# Editing a minibinder against a GCN5 family acetyltransferase

The target was a GCN5 family acetyltransferase from Micrococcales.

Target sequence: MAEPQPHDQRLHLHPVSPDDWESHRDVRLAMLQDAPDAFWFTYADEAAYDEADWRERIEGAWLVQARDASGVLGSAGLGSHWEPERATTATLFGMYVAPQARGRGVGEALVRAVLEHARRLGKSEVVLEVTSSNTAAETLYARCGFVRSGAVHDHPRRPDLREIEMVHRL

Starting binder: MSDLTDEEFEAAYEELARLLESDDDDALVEFLRRHPDPETEYELWAAYAKETGGSYGGGPGGADPEAVAALRRLQKLRRIAAQ

Predicted starting complex, target first:
């Protein structure tokens, strides 16, 4: 009998479809519990969503998960910019790497996948907001080529925190 | 999180939603002065955001464009209300 091959621990990127709604829900709720200050919405805001809500949200953006044989390691999303005059700008949001998956290049892989997709859509730039206390995320984004734009906004819930805009020209 | 009863929250939400759909910034400033707690303001805005979007928008945090515009307007007027 041939000996089983070691389980493949290589990272791969999985674009999220509506049929993946359970895994998206699970990673989304985990990020809201693990790093609540990094995100605009809270666990309480999203915990009561049903299957139809999750499927609709997945269809509203381009979402990608990093996975290996153990499951979902992290996720990120790309959406169109909310200002109509900035139609060629895309927004990176929902960036998360599970604690047990950190230090494996997962975050960089997710950011680069988002940037590659933005290029395929013909976008001229990607923007994001990083919470002022999240030095690790800002360092990651800088390593991937993002720079601060100079725009800063208040955090929606924490008056002591700011949201720092960063931009990557494509 | 907020000190409001369910009935008080619903009334505050209905007032905020109406004001956000208007251009009456003075009335919004007065509303914000009556609700100085940042957590209450966030909860009301988040309820508004759930009503305006059923999918991820392209805004920060994945918020719908209308929800982002509302938050930015509230943040600006909060600074005025604090004076």
């Amino acid at each position: 009998m041939a000996e089983p091959q070691p389980h493949d621990q290589r990272l791969h990127l999985h674009p999220v479809s509506p049929d993946d709604w359970e895994s998206h829900r699970d990673v989304r709720l985990a990020m809201l519990q693990d790093a609540p200050d990094a995100f605009w919405f809270t666990y309480a805001d999203e915990a009561a969503y049903d299957e139809a809500d999750w499927r609709e949200r997945i269809e509203g953006a381009w979402l990608v998960q990093a996975r290996d044989a153990s499951g979902v390691l992290g996720s990120a999303g790309l959406g169109s910019h909310w200002e109509p005059e900035r139609a060629t700008t895309a927004t990176l949001f929902g960036m998360y790497v599970a604690p047990q998956a950190r230090g494996r290049g997962v975050g960089e892989a997710l950011v680069r996948a988002v940037l590659e997709h933005a290029r395929r859509l013909g976008k001229s730039e990607v923007v994001l907001e990083v919470t002022s206390s999240n030095t690790a995320a800002e360092t990651l984004y800088a390593r991937c080529g993002f720079v601060r734009s100079g725009a800063v906004h208040d955090h929606p819930r924490r008056p002591d925190l700011r949201e720092i805009e960063m931009v990557h020209r494509l | 999180m907020s000190d409001l009863t369910d009935e008080e929250f619903e009334a505050a939400y209905e007032e905020l939603a109406r004001l956000l759909e208007s251009d009456d910034d003075d009335a919004l400033v007065e509303f914000l002065r009556r609700h100085p707690d940042p957590e209450t303001e966030y909860e009301l805005w988040a309820a508004y955001a759930k009503e305006t979007g059923g999918s991820y928008g392209g805004g920060p945090g994945g918020a719908d464009p209308e929800a982002v515009a509302a938050l930015r307007r509230l943040q600006k007027l909060r600074r005025i209300a604090a004076q």

All structures and binding effects were computational predictions, not experimental measurements.

## Gly58Arg+Pro65Leu+Arg72Tyr

With Gly58Arg+Pro65Leu+Arg72Tyr, the binder was predicted to bind less readily. Loop position 58 lost its backbone hydrogen bonds to target Ser80 and Thr91, and Tyr72 replaced a salt bridge to target Glu129 with a hydrogen bond. These losses may have outweighed Leu65's broader packing around target Trp82. The starting binder remained the parent sequence.

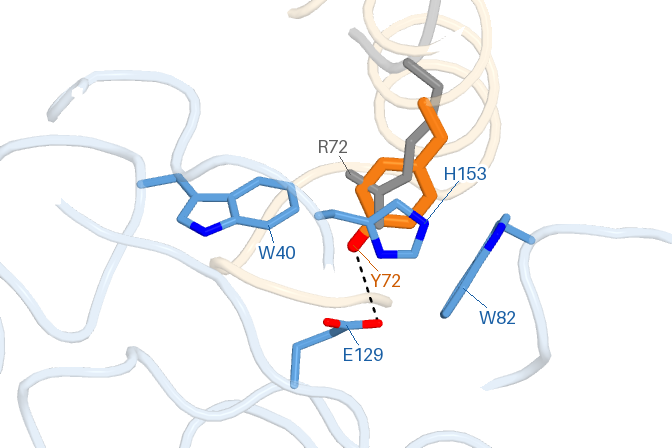
Arg72Tyr (old side chain gray, new orange) beside target Trp40, Trp82, Glu129 and His153 (blue). Only one of the repeated predictions is pictured each time, with dashes for its possible hydrogen bonds; the text goes by what most predictions agree on, which may be fewer bonds.

## Lys50Arg+Pro60Arg+Gly61Pro

The Lys50Arg+Pro60Arg+Gly61Pro mutant was modelled as a weaker binder than the parent sequence. In helix 3, Arg50 lost lysine's salt bridge to target Asp45, despite carrying the same charge. Arg60 reached the backbone of target Ala38 but gave up proline's packing against Trp40, Trp82 and Glu129. Pro61's new contacts with target Thr91 and Phe93 apparently did not compensate.

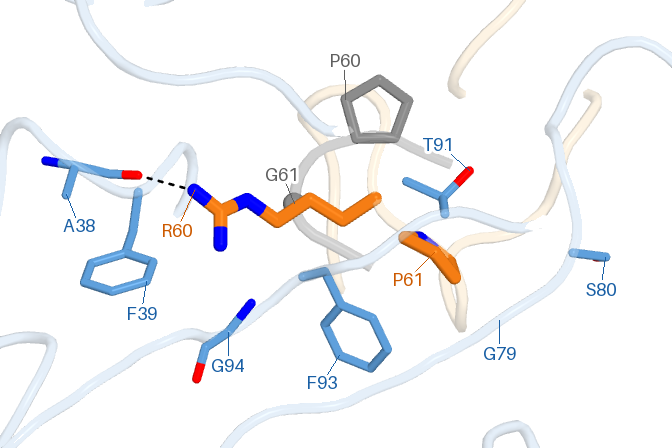
Pro60Arg and Gly61Pro near target Ala38, Thr91 and Phe93.

## Lys50Met+Tyr56Gln+Arg72Tyr

For Lys50Met+Tyr56Gln+Arg72Tyr, the computed verdict was roughly neutral. Met50 exchanged a salt bridge for contact with target Tyr49, while Gln56 lost the ring that had lain against target His24, Arg57, Leu63 and Phe93. Tyr72 added packing with target Trp82, possibly offsetting the losses. The parent sequence was retained.

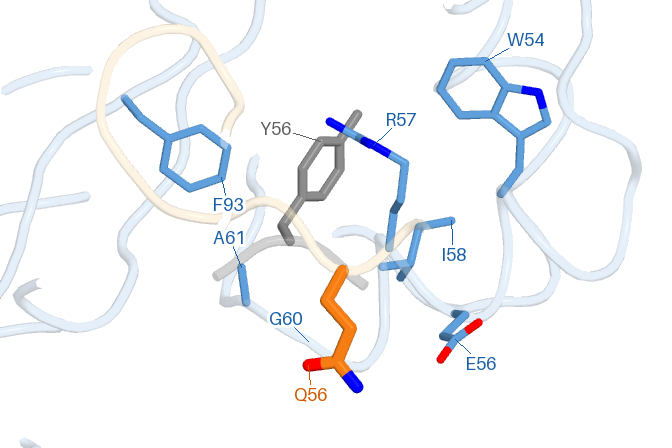
Tyr56Gln near target Glu56, Arg57 and Gly60.

## Lys50Met+Tyr56Ile+Pro65Val

Given Lys50Met+Tyr56Ile+Pro65Val, the mutant was expected to fall short of the parent sequence in binding. Ile56, like glutamine, only grazed the target. Val65 added contact with target Ser80, but binder Gly58 lost its backbone bonds to Ser80 and Thr91, suggesting a less securely held loop.

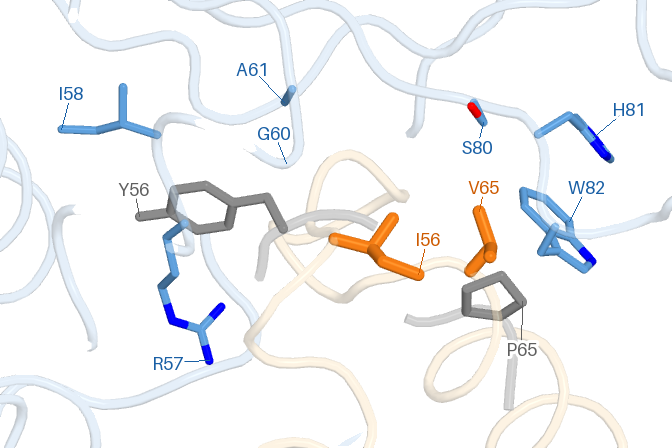
Tyr56Ile and Pro65Val with target Arg57, Ser80 and Trp82.

## Gly61Ser+Gly62Arg+Leu71Met

With Gly61Ser+Gly62Arg+Leu71Met introduced, predicted affinity fell sharply. Met71 preserved leucine's contacts with target Trp40 and Pro156, and Arg62 met target Phe93. However, the binder shifted, losing hydrogen bonds to target His24 and Asp45. Glycine allows backbone angles that other residues resist, so these replacements may have strained the loop.

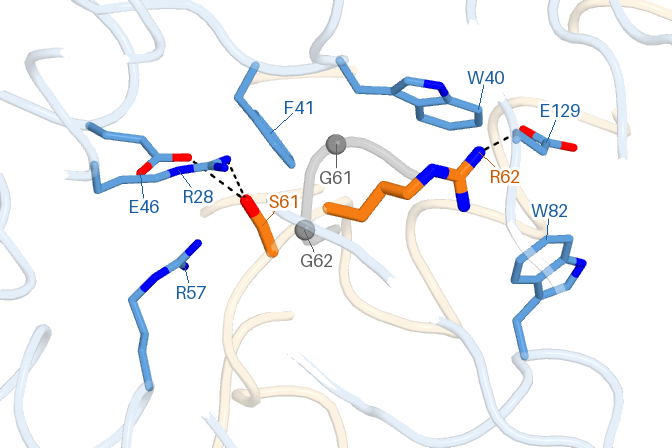
Gly61Ser and Gly62Arg near target Arg28, Trp40 and Phe41, with the old binder overlaid on the new pose.

## Tyr56His+Ala63Ser+Val68Thr

The Tyr56His+Ala63Ser+Val68Thr mutant lost affinity in the prediction. His56 lacked tyrosine's packing, Ser63 left target Trp40 and Phe41, and the binder moved. Thr68 still touched target Trp40 and Trp82, although this aromatic surface probably suited nonpolar groups better than hydroxyls, which are costly to strip of water.

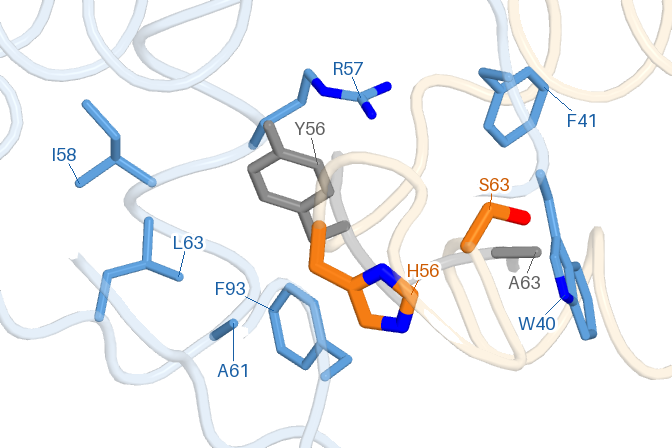
Tyr56His and Ala63Ser with target Trp40, Phe41 and Arg57.

## Gly58Arg+Gly61Asp+Arg72Tyr

Carrying Gly58Arg+Gly61Asp+Arg72Tyr, the binder was predicted to bind more readily, and it became the parent sequence. Where glycine had made little contact, Asp61 formed a salt bridge with target Arg28 and hydrogen bonds to the backbone of Trp40 and Phe41. Arg58 lay along target Arg57, Gly60, Ala61 and Phe93, despite Arg57's like charge, and Tyr72 settled against target Trp40, Trp82 and His153.

Arg58 and Tyr72 had also appeared in the weaker first mutant, which pointed to Asp61 as an anchor, although it was never tested alone.

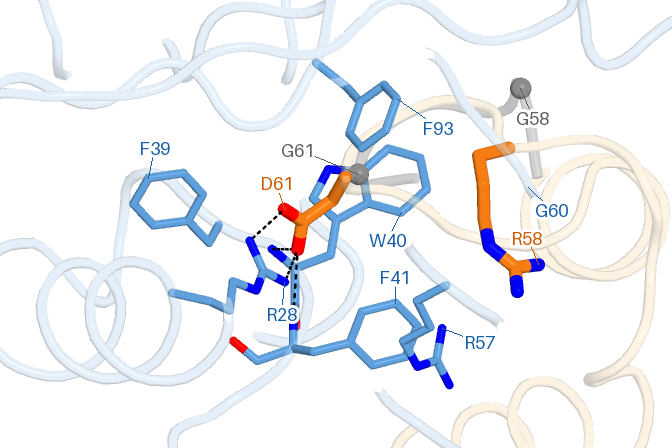
Gly58Arg and Gly61Asp among target Arg28, Trp40, Phe41 and Phe93.

## Arg58Val+Pro60Glu

Built from the new parent sequence, Arg58Val+Pro60Glu was computed to be a much weaker binder. Short, branched Val58 lost both arginine's packing and the backbone bond to target Ser80. Glu60 placed a negative charge beside target Glu129, probably adding repulsion.

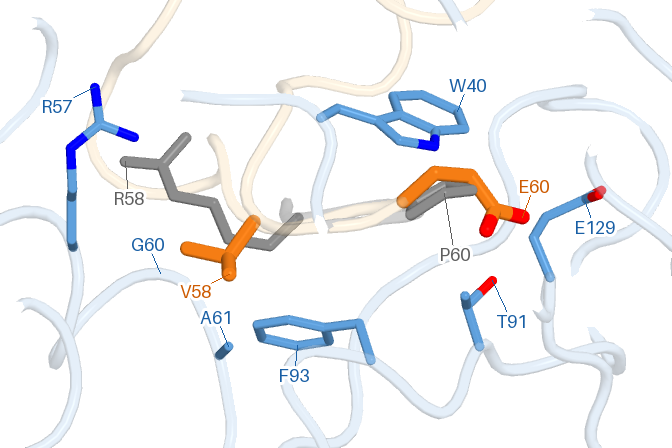
Arg58Val and Pro60Glu near target Trp40, Phe93 and Glu129.

## Gly54His+Arg58Tyr+Asp61Tyr

For Gly54His+Arg58Tyr+Asp61Tyr, the predicted verdict was a large loss. His54 stayed peripheral, and Tyr58 packed only against target Arg57. Tyr61 touched target Trp40 and Glu129 but lost the Arg28 salt bridge and the bonds to the target backbone. Aromatic bulk seemed a poor substitute for a well-placed carboxylate.

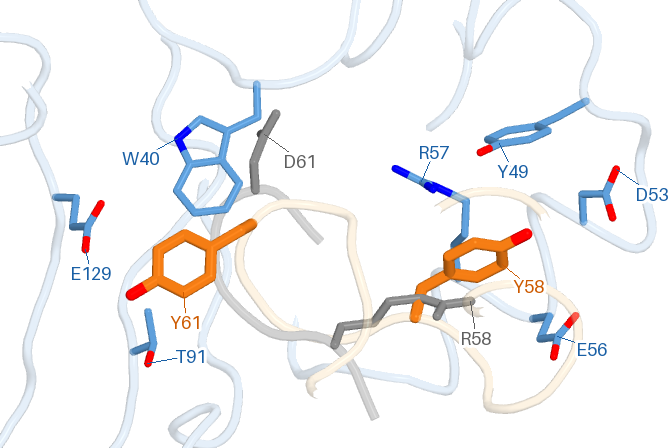
Arg58Tyr and Asp61Tyr near target Trp40, Arg57 and Glu129, with the old binder overlaid on the new pose.

## Gly54Gln+Gly62Arg+Arg79Glu

Given Gly54Gln+Gly62Arg+Arg79Glu, binding was expected to fall far short of the parent sequence. Charge reversal at position 79, in helix 4, removed the salt bridge to target Asp154. Gln54 added little, and Arg62 again touched target Phe93. Both mutants containing Arg62 fared badly, though neither isolated its effect.

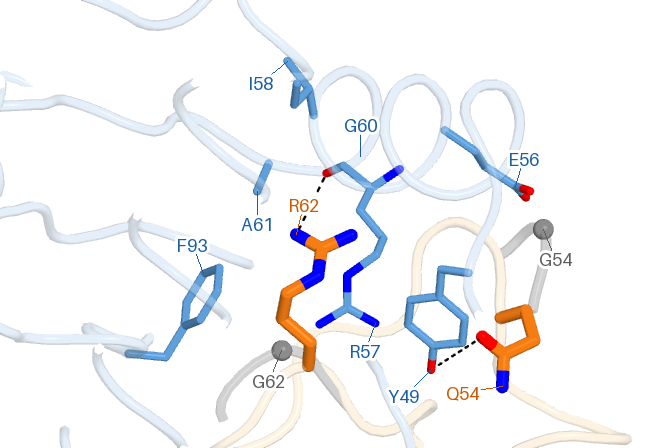
Gly62Arg and Gly54Gln near target Glu56, Arg57 and Phe93.

## Pro60Ser+Asp61Ser+Tyr72Arg

With Pro60Ser+Asp61Ser+Tyr72Arg introduced, modelled affinity dropped steeply. Ser60 made no lasting contact, and uncharged Ser61 kept only a contact with target Trp40. Arg72 restored the salt bridge to target Glu129, but this apparently could not make up for the loop's lost grip.

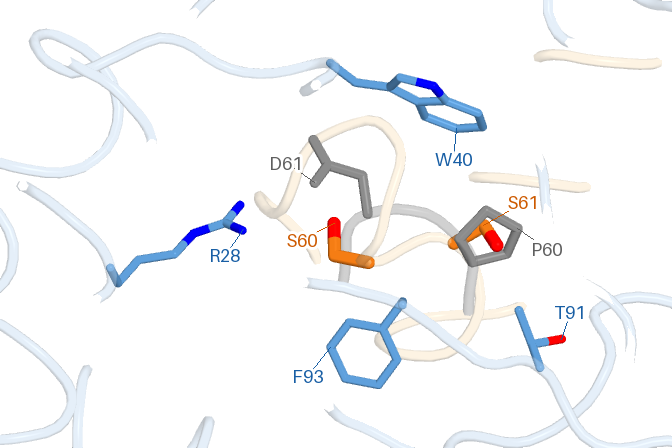
Asp61Ser and Pro60Ser near target Arg28, Trp40 and Thr91, with the old binder overlaid on the new pose.

## Arg58Glu+Asp61Glu

The Arg58Glu+Asp61Glu mutant lost predicted affinity. Glu58 disengaged from the target. Glu61, just one methylene longer than aspartate, reproduced neither the salt bridge to target Arg28 nor the hydrogen bonds. Charge alone seemed insufficient here, though the edit at 58 may also have displaced the loop.

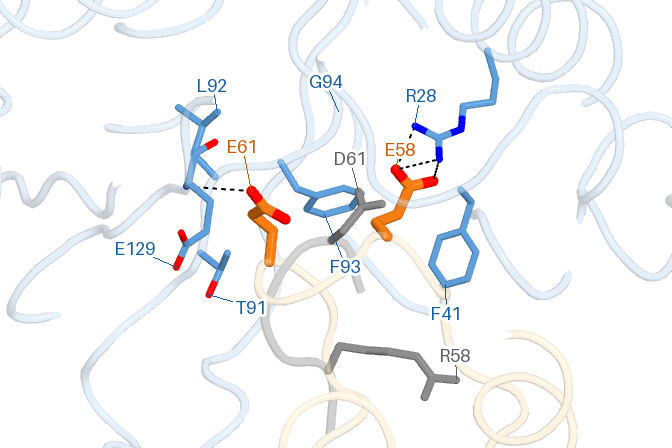
Asp61Glu and Arg58Glu near target Arg28, Phe41 and Phe93, with the old binder overlaid on the new pose.

## Ala46Val+Pro65Leu

With Ala46Val+Pro65Leu, the binder was predicted to bind more readily, and it became the parent sequence. In helix 3, Val46 reached target Phe41 and Asp45, where alanine had made no steady contact. In helix 4, Leu65 kept target Trp82 and added Pro84, while binder Arg58 gained a backbone bond to Trp82.

The larger nonpolar side chains plausibly filled spare space. Leu65 had also featured in the weaker first mutant, so any benefit may have depended on its neighbours.

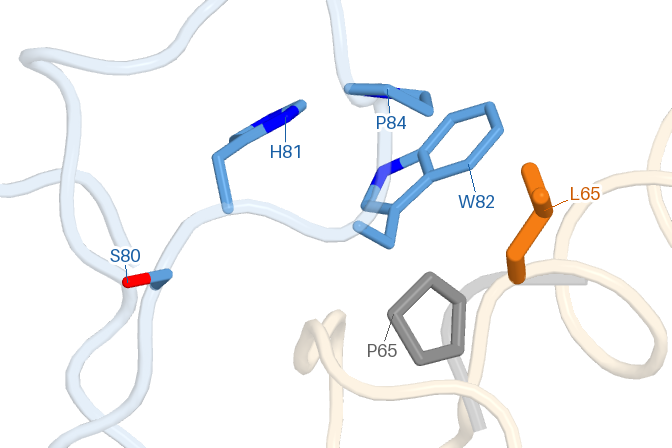
Pro65Leu beside target Ser80, His81, Trp82 and Pro84.

## Arg58Tyr+Val68Ile

Built from this parent sequence, Arg58Tyr+Val68Ile was modelled as a far weaker binder. Tyr58 kept only the backbone bond to target Ser80, losing the links to Gly60, Trp82 and Thr91. Ile68 touched target Trp82 but no longer Trp40, hinting that even one extra carbon could disturb the fit.

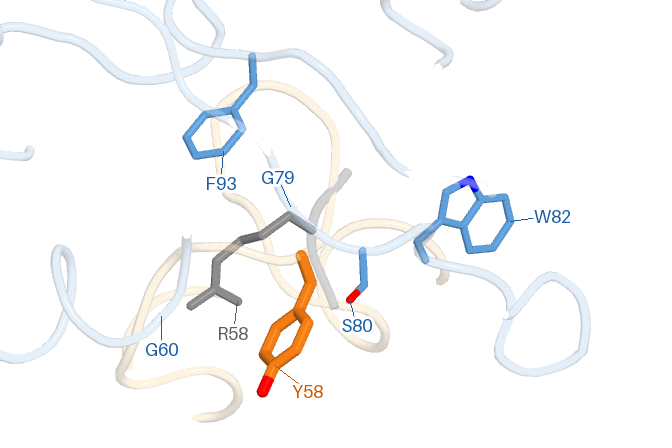
Arg58Tyr near target Gly60, Ser80, Trp82 and Phe93.

## Tyr42Trp+Gly59Ala+Val68Ala

For Tyr42Trp+Gly59Ala+Val68Ala, the computed verdict was a large loss. In helix 3, Trp42 stayed against target Pro156 and Arg157 but lacked tyrosine's hydrogen bonds to Asp45 and the Trp40 backbone. Ala68 no longer reached target Trp82. Ala59 may have distorted the loop, since neighbouring Arg58 lost its hold on target Ser80 and Phe93.

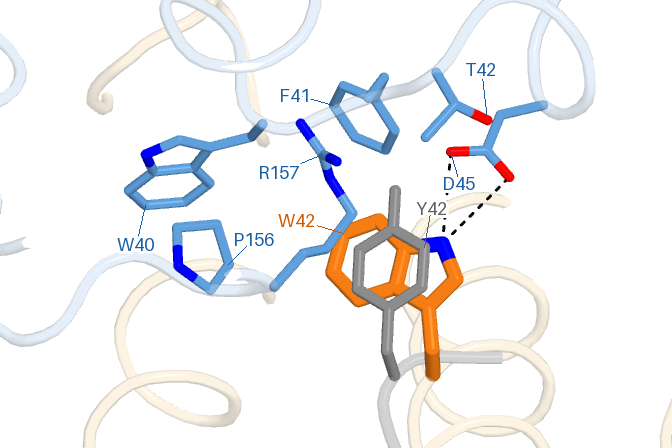
Tyr42Trp among target Trp40, Asp45, Pro156 and Arg157.

## The resulting design

The best design carried Ala46Val+Gly58Arg+Gly61Asp+Pro65Leu+Arg72Tyr. It was predicted to bind far better than the starting binder, with a confidently modelled interface.

Final sequence: MSDLTDEEFEAAYEELARLLESDDDDALVEFLRRHPDPETEYELWVAYAKETGGSYGRGPDGADLEAVAALYRLQKLRRIAAQ

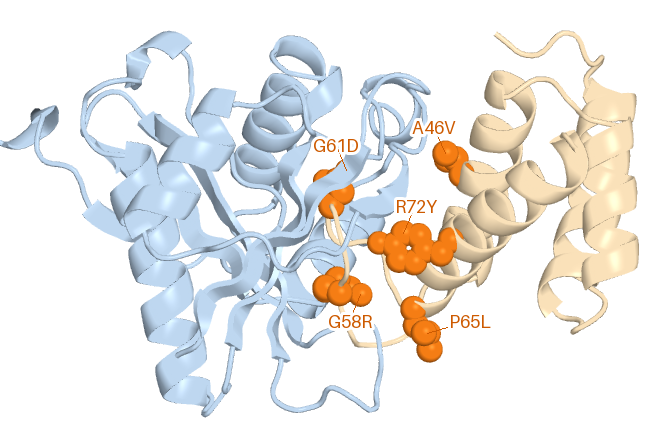
The final complex, with the target pale blue, the binder pale orange and the changed side chains as orange spheres.

## What this target wanted from a binder

The predictions favored close packing around target Trp40, Phe41 and Trp82. The binder supplied it with nonpolar Trp45, Val46, Ala49, Pro60, Ala63, Leu65, Val68 and Leu71, together with aromatic Tyr72.

They also favored precisely placed polar groups: a short acid at binder position 61 for target Arg28 and the Trp40 and Phe41 backbone, tyrosine at 42 for target Asp45, and arginine at 79 for target Asp154. With Asp61 present, long, flexible arginine suited position 58, its backbone pairing with target Ser80 and Trp82.

Judging from combined edits, the changes to avoid were replacing binder Gly59, Pro60 or Gly62, lengthening or neutralizing Asp61, resizing Val68, adding hydroxyls against the aromatic patch, and placing acids beside target Glu129 or Asp154.